Substitutions in a minibinder against a Hamadaea acyl-CoA thioesterase

An arginine, with its long aliphatic stem and positively charged tip, sat between a glycine and a serine in a loop of the target, an acyl-CoA thioesterase from Hamadaea. That loop, the neighboring strands and a helix bearing acidic side chains formed the site for a 72-residue minibinder. All structures and binding effects described here were computed, and none has been tested by experiment.

Target sequence (possibly one domain of the protein): MTETLQYAGVIRQVVVHFDDLDPSAVVHNSRYALLLERAVSNWFSDHGYSFANGRPSSEDMVVGVREFAITYNVPIRGTGPIDVHFWIDKLGRSSAVYGFRFLSPDHTTVYAEGRRVMVKMDFATGVPVPWTEDGLALVEPLVRR

Starting binder sequence: DPRIRPNAENGLVVTGPDGRDRVDLYPDGKGDPPVSVYERDPDAPAEIDPDTYVGRFADVDAALAEARRLLA

Co-folded model of the target and the binder:
């Protein structure tokens, strides 16, 4: 039961680089949003979502971040691989609430955790727009049961 | 059924026991199954998406059965 809830969604590896670190050799607090974005974008890229032509391959990529909230538990020290675990806590008509955790590679340490709220928008008007049916089908397996 | 009405977006809305709109169905979707269902939070602030995706159903009758389950 608890093990199933721990592994809802997906886990993607990202690499901490030297320029992510502060003078104490721990990941600067501002870098977590970027590291999360790299993990999420990597997963979507494996499913055909790309900016390779200088434009989004799906209208569902035209999104803004409404909220990013993070709790820092244990510093990430030094460079190298870490795992990013993410899932969807609420899938709205035009929004998605992601939960996430930053994990040590053996998954025994939760470095940080939080939530990110994405809203799909019509770029020209700024008005929220429903997800496509293909987009909903793609992300539905990420929704936490 | 007086609790089932057209909504503003070419779908149907189902009113809950409290008299407020609680579930939306969209039968003309191109998905498979074609009828999508969302649960509406009537207390959501104006800037927050009030809808939570529930799933897809084969037809309006199946979607209404789910709406009734959600409102039970």
């Amino acid at each position: 039961m608890t093990e199933t809830l721990q592994y809802a969604g997906v886990i993607r590896q990202v690499v901490v680089h030297f320029d992510d670190l502060d003078p104490s050799a721990v990941v600067h607090n501002s870098r977590y949003a970027l590291l999360l974005e790299r993990a999420v974008s990597n997963w979507f890229s494996d499913h055909g979502y790309s900016f390779a032509n200088g434009r989004p391959s799906s209208e569902d990529m035209v999104v803004g971040v409404r909220e990013f909230a993070i709790t820092y538990n244990v510093p990430i020290r030094g460079t190298g691989p870490i795992d990013v675990h993410f899932w969807i806590d609420k899938l709205g008509r035009s929004s998605a609430v992601y939960g996430f955790r930053f994990l040590s590679p053996d998954h025994t340490t939760v470095y940080a955790e939080g939530r990110r709220v994405m809203v799909k928008m019509d770029f020209a008007t700024g008005v929220p727009v429903p997800w496509t049916e293909d987009g909903l089908a793609l992300v539905e397996p990420l929704v936490r049961r | 059924d007086p609790r089932i009405r057209p909504n503003a977006e070419n779908g149907l809305v189902v009113t809950g026991p409290d008299g407020r709109d609680r579930v939306d169905l969209y039968p003309d979707g191109k998905g498979d199954p074609p009828v999508s269902v969302y649960e509406r939070d009537p207390d959501a602030p104006a800037e927050i998406d009030p809808d939570t995706y529930v799933g897809r159903f084969a037809d309006v009758d199946a979607a209404l059965a789910e709406a009734r389950r959600l409102l039970a």

The arginine was the target's Arg93. In the starting model, the binder's Glu9 formed a salt bridge with it, while Tyr26, Tyr38 and Asp51 lay against it. The binder's Asp49 hydrogen-bonded to the backbone of target residues Arg93, Ser94 and Ser95 and to both serine side chains. Along the binder's fifth strand, Thr52 rested on the target's Lys90, Tyr53 paired backbones with its Leu91, and Arg56 formed a salt bridge with its Glu133. This design was the first lead, and each mutant was built on, and compared with, the current lead. Every substitution below was in the binder.

Mutant 1. Glu9Leu/Glu47Arg/Asp51Glu changed three acidic residues. Glu9, in a loop, had paired with the target's Arg93; Glu47, in another loop, had a backbone hydrogen bond to the target's Arg66; and Asp51, in the fifth strand, had one to Lys90 besides touching Arg93. Should these substitutions be made, the model predicted, recognition of the target would deteriorate sharply. The binder could not be placed reliably. Losing a salt bridge and adding positive charge near Arg66 were both plausible causes, but their effects could not be separated.

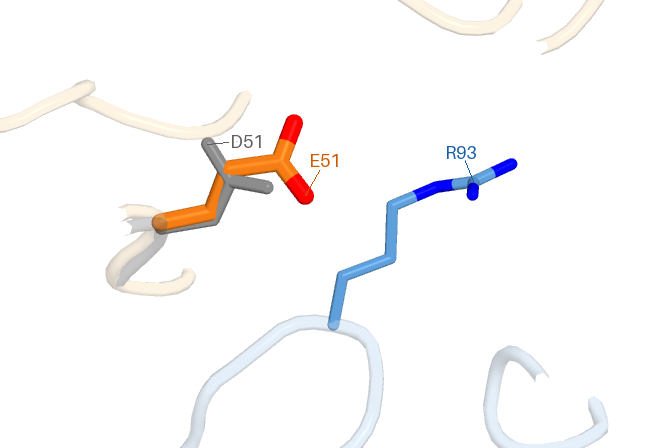
Asp51Glu beside the target's Arg93, with the old side chain in gray, the new one in orange and target residues in blue. Dashes in these pictures mark polar contacts in a single prediction; the text counts only contacts that most of the models share.

Mutant 2. Asp51Gly removed the side chain that had leaned on the target's Arg93. According to the structural model, this decreased binding. No dependable pose emerged, so there were no new contacts to inspect. Glycine offers little surface and makes a strand more flexible, and either property might have mattered.

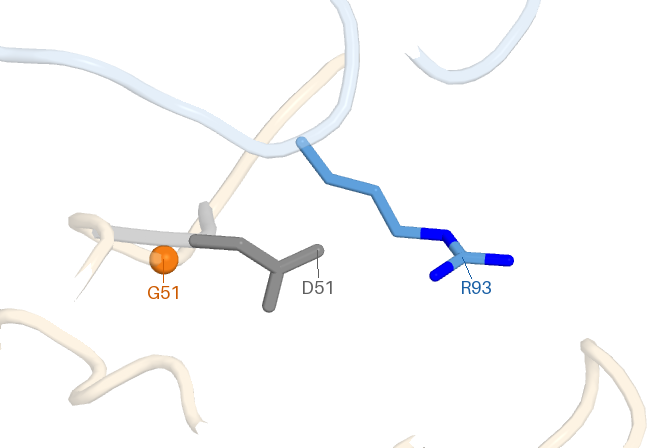
Asp51Gly with the target's Arg93.

Mutant 3. Asp51Tyr put an aromatic ring in place of the same aspartate, the neighbor of the target's Lys90 and Arg93. Predicted binding improved relative to the current lead, and the substitution was carried forward. Tyr51 lay against Arg93, although the backbone hydrogen bond to Lys90 and the binder's Thr52 contact with that lysine both disappeared. A ring can cover an arginine's stem and flat guanidinium group, which probably outweighed those losses.

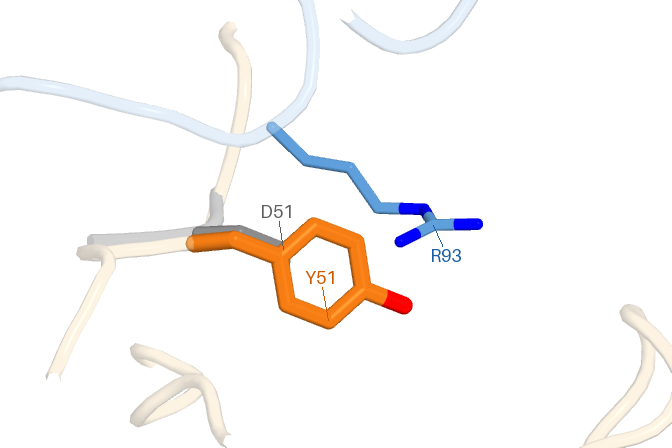
Asp51Tyr with the target's Arg93.

Mutant 4. Glu9Phe replaced the loop glutamate that formed a salt bridge with the target's Arg93. For this binder, the change was predicted to hinder binding. Phe9 touched Arg93 and the binder's Thr52 returned to Lys90, but Tyr53 lost contact with the target's Leu136 and Arg56 no longer rested against Glu133. At this position, a ring apparently could not make up for a complementary charge.

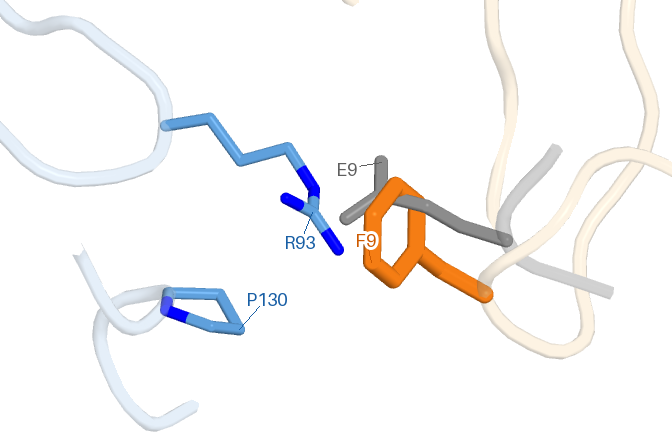
Glu9Phe with the target's Arg93 and Pro130.

Mutant 5. Glu47Ser/Ile48Leu/Arg56Lys altered two loop residues and one strand residue. Glu47 had bonded through its backbone to the target's Arg66, Ile48 had only grazed that arginine, and Arg56 had lain against the target's Glu133 in a salt bridge. With these substitutions, recognition was expected to continue essentially unaltered, and the lead was kept. Ser47 retained the backbone bond and added another hydrogen bond to Arg66, and Leu48 settled against the same residue, while Lys56 hardly reached Glu133. Gains at one end may have offset a loss at the other.

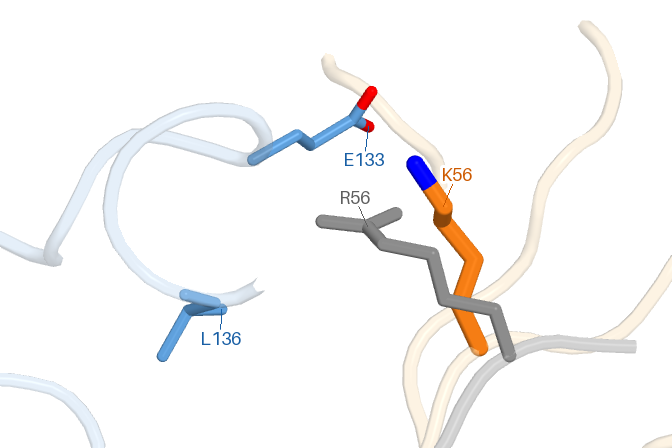
Arg56Lys with the target's Glu133 and Leu136.

Mutant 6. Tyr38Met exchanged a ring on the fourth strand, which had rested on the target's Arg93, for a flexible nonpolar chain. The structural model indicated decreased binding. Met38 touched both Arg93 and the target's Leu136, the binder's Thr52 regained Lys90, and Tyr53 acquired a hydrogen bond to the target's Glu140. These added contacts did not explain the decline.

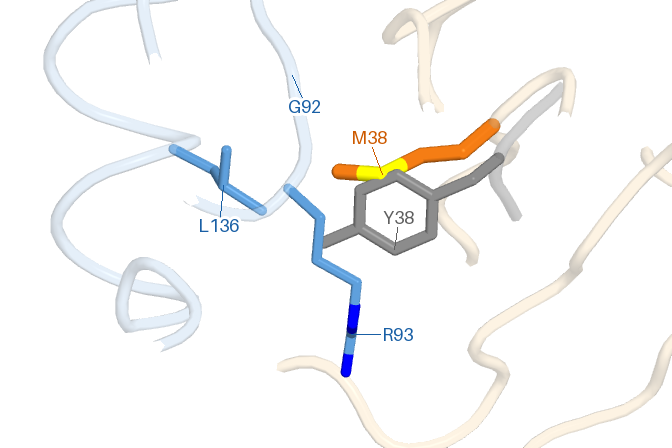
Tyr38Met with the target's Gly92, Arg93 and Leu136.

Mutant 7. Glu9Tyr swapped the salt-bridge partner of the target's Arg93 for a ring bearing a hydroxyl. The computed verdict was weaker binding than the current lead. Tyr9 lay against Arg93 and the binder's Thr52 met Lys90 again, but Tyr26 lost its contact with the arginine. As with phenylalanine, the missing negative charge was the likely cost, and a hydroxyl did not seem to replace it.

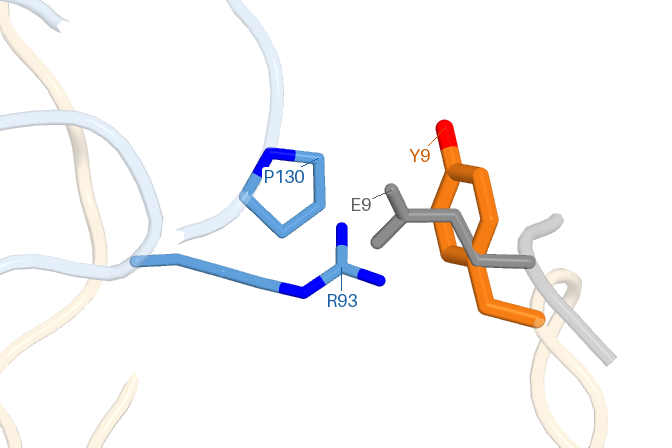
Glu9Tyr with the target's Arg93 and Pro130.

Mutant 8. Glu9Pro/Glu47Lys/Val54Phe changed the glutamate paired with the target's Arg93, the glutamate whose backbone bonded to Arg66, and a fifth-strand valine that only brushed the target's Glu140. Together, these were predicted to hinder binding. Neither Pro9 nor Phe54 held a consistent contact with the target, while Lys47 kept the backbone bond and Thr52 regained Lys90. Loss of the salt bridge fitted the earlier results at position 9, though the other two substitutions may have contributed.

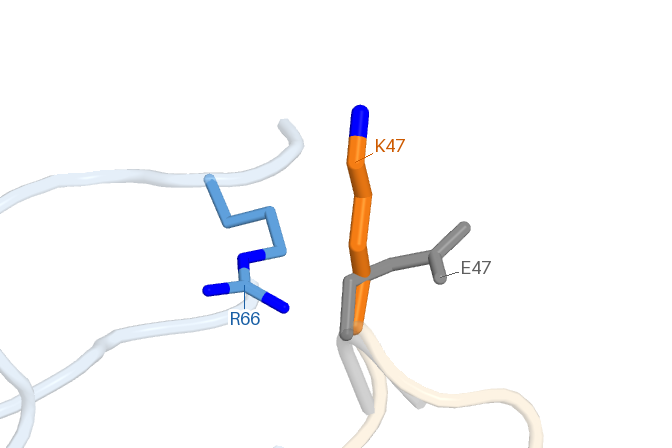
Glu47Lys with the target's Arg66.

Mutant 9. Tyr38Arg introduced a positive charge where the tyrosine had lain against the target's Arg93. Were this substitution made, recognition would be expected to deteriorate severely. The model found no trustworthy arrangement of the complex. Repulsion from Arg93, or the burial of a charge near the target's Leu136, might explain why arginine fared so much worse than methionine.

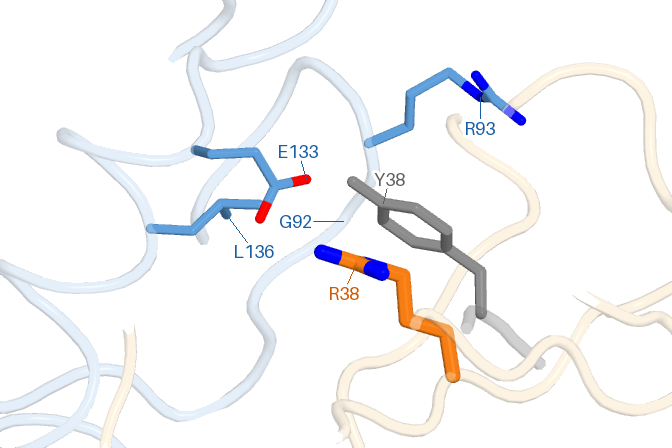
Tyr38Arg with the target's Gly92, Arg93, Glu133 and Leu136.

Mutant 10. Tyr51Leu replaced the ring covering the target's Arg93 with a branched aliphatic side chain. According to the structural model, binding was about the same, so tyrosine stayed. Leu51 still touched Arg93, its backbone hydrogen bond to the target's Lys90 formed, and the binder's Thr52 rested on that lysine again. In this setting, nonpolar bulk together with the restored contacts seemed to serve as well as a ring.

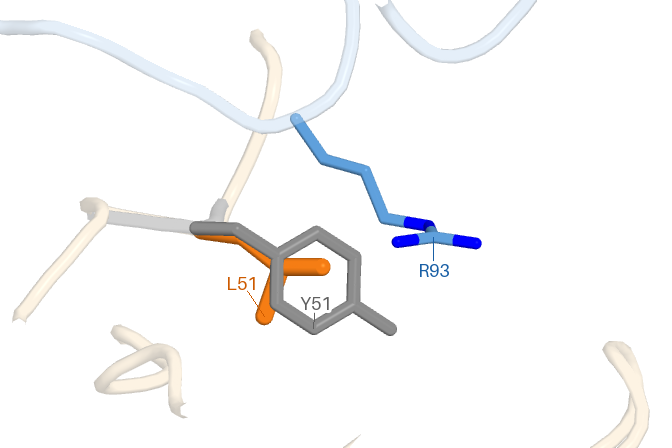
Tyr51Leu with the target's Arg93.

Mutant 11. Glu47Gln removed the charge from the loop residue whose backbone bonded to the target's Arg66. Predicted binding was essentially unchanged relative to the current lead, which was retained. Gln47 made the same bond, as serine and lysine had. A main-chain interaction can survive many side-chain changes, and the negative charge here appeared dispensable.

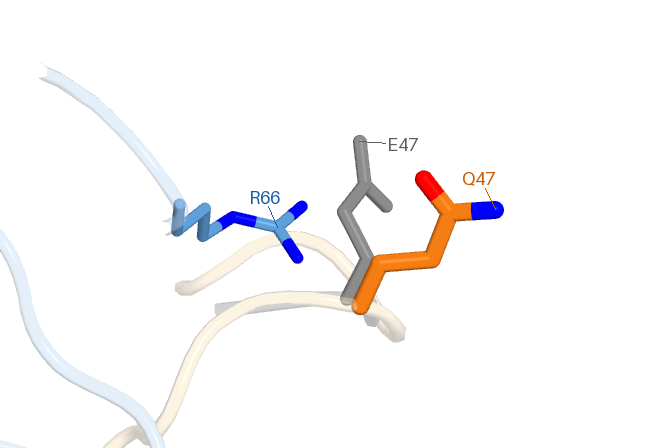
Glu47Gln with the target's Arg66.

Mutant 12. Gly29Pro stiffened a loop at a glycine that had made only marginal contact with the target's Glu133. For this binder, the substitution was computed to be roughly neutral, and it was not adopted. Pro29 had no lasting target contact, and the binder's Asp28 came close to the similarly charged Glu133. Position 29 probably lay too far toward the edge of the interface to matter much.

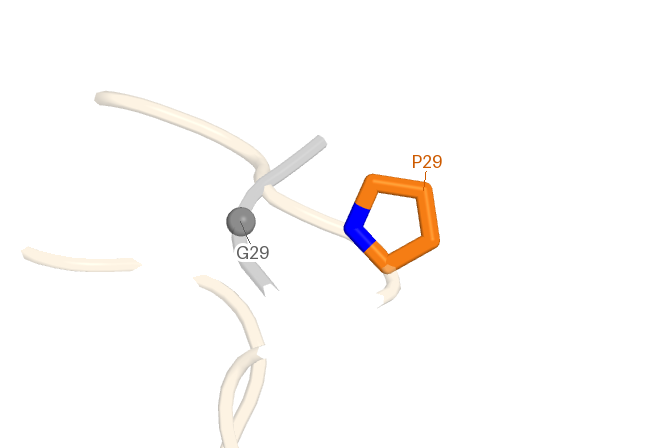
Gly29Pro, with the old binder laid onto the new pose and no target residue close enough to be drawn.

Mutant 13. Glu9Lys reversed the charge of the residue paired with the target's Arg93. With this substitution, the model predicted, recognition would deteriorate. Lys9 sat near Arg93, putting two positive groups where a salt bridge had been. Since the uncharged rings had also fared worse, the lost attraction was the likely common cause, with repulsion a possible addition.

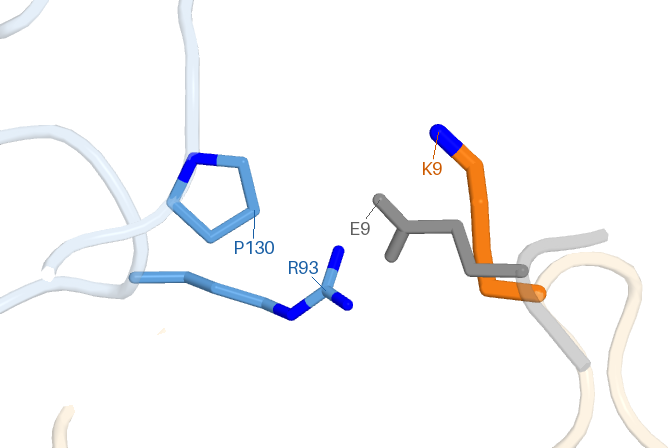
Glu9Lys with the target's Arg93 and Pro130.

Mutant 14. Tyr26Arg/Gly31Val/Tyr38Met replaced two tyrosines, on the third and fourth strands, that had flanked the target's Arg93, along with a loop glycine that scarcely met Glu133. According to the structural model, the combination greatly increased binding, and it became the current lead. Val31 lay against the target's Glu133 and Asp134, and Met38 against Gly92, Arg93 and Leu136, although Arg26 brought a like charge close to Arg93. Unchanged binder residues also found new roles: Asp24 formed a salt bridge with Arg93 as Glu9 let go, Asp28 touched Glu133, and Ser36 hydrogen-bonded to it. Asp49 lost its bond to the Ser94 side chain. Broader contact with the target's helix plausibly drove the gain, but no single substitution could be credited. Tyr38Met alone had been unfavorable, so its effect either depended on its companions or was outweighed by them.

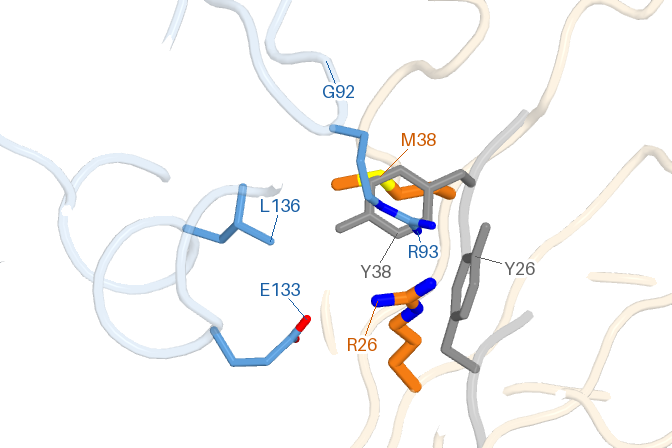
Tyr38Met and Tyr26Arg with the target's Gly92, Arg93, Glu133 and Leu136.

Mutant 15. Gly55Asp added an acidic side chain on the fifth strand, where glycine had just skimmed the target's Glu140. The prediction was much weaker binding than the current lead. Asp55 sat close to Glu140, and the binder's Tyr53 lost its hydrogen bond to that glutamate. The Glu9 salt bridge with Arg93 returned, but apparently could not compensate for repulsion, and perhaps crowding, beside the helix.

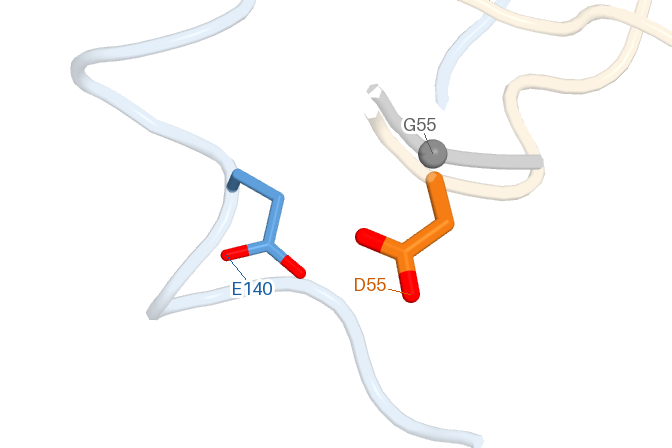
Gly55Asp with the target's Glu140.

Mutant 16. Tyr51Leu again removed the ring lying on the target's Arg93, now in the lead carrying Arg26, Val31 and Met38. For this binder, it was predicted to hinder binding. Leu51 touched Arg93 but made no backbone bond to Lys90 this time, and the binder's Glu47 lost its bond to Arg66. With Tyr26 and Tyr38 gone, the remaining ring on Arg93 may have become more valuable, so that a once neutral exchange now carried a cost.

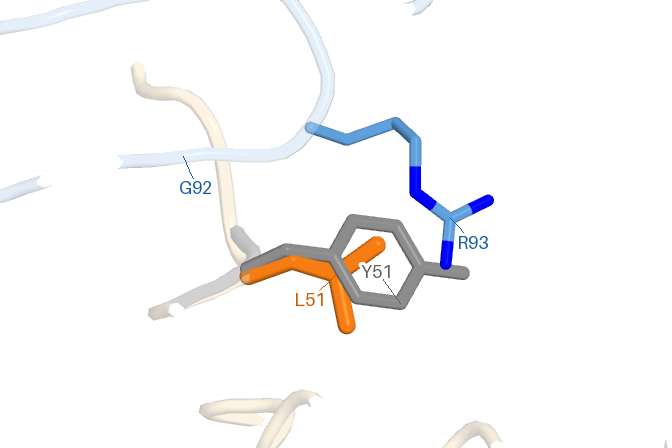
Tyr51Leu with the target's Gly92 and Arg93.

Mutant 17. Tyr53Asn shortened a fifth-strand residue that had paired backbones with the target's Leu91, nestled against Leu91, Leu136 and Glu140, and hydrogen-bonded to Glu140. Should this substitution be made, recognition was predicted to deteriorate drastically. The binder no longer had a reliable placement. Asparagine could in principle keep the backbone pairing, so the likelier loss was the large ring that covered both leucines and reached the glutamate.

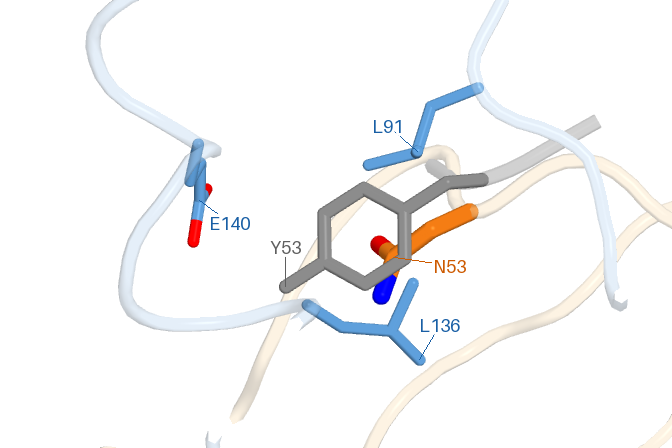
Tyr53Asn laid onto the earlier design's pose, with the target's Leu91, Leu136 and Glu140.

The best design overall was mutant 14, which carried Tyr26Arg/Gly31Val/Tyr38Met/Asp51Tyr. It was predicted to bind far better than the starting design, and its interface was modeled with confidence.

Final binder sequence: DPRIRPNAENGLVVTGPDGRDRVDLRPDGKVDPPVSVMERDPDAPAEIDPYTYVGRFADVDAALAEARRLLA

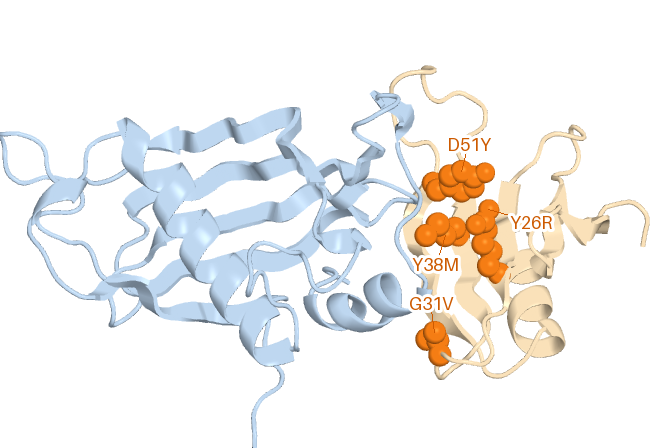
The whole final complex, with the target in pale blue, the binder in pale orange and side chains that differ from the start as orange spheres.

Taken together, the predictions favored a binder that gave the target's Arg93 both a carboxylate and nonpolar cover. The carboxylate came from Glu9 in the earlier leads and from Asp24 in the final design. Tyrosine at binder position 51 was the most dependable cover, while methionine at 38 featured in an improvement only alongside Arg26 and Val31. The predictions also favored keeping the large ring of Tyr53 against the target's Leu91, Leu136 and Glu140. The binder's Asp49 held the target's loop through hydrogen bonds, although it was never varied.

On the target's helix, the best model surrounded Glu133 with the binder's Val31, Asp28, the hydroxyl of Ser36 and the positive charge of Arg56, whose separate contributions remained unknown. Binder positions 29 and 47 tolerated the single substitutions tried. The predictions argued against an acid at 55 beside Glu140, arginine at 38, glycine at 51, a small polar residue at 53, and removing Glu9 while it was the partner of Arg93. Like charges were generally best kept apart, though Arg26 showed that one such pairing could be tolerated within an otherwise favorable interface.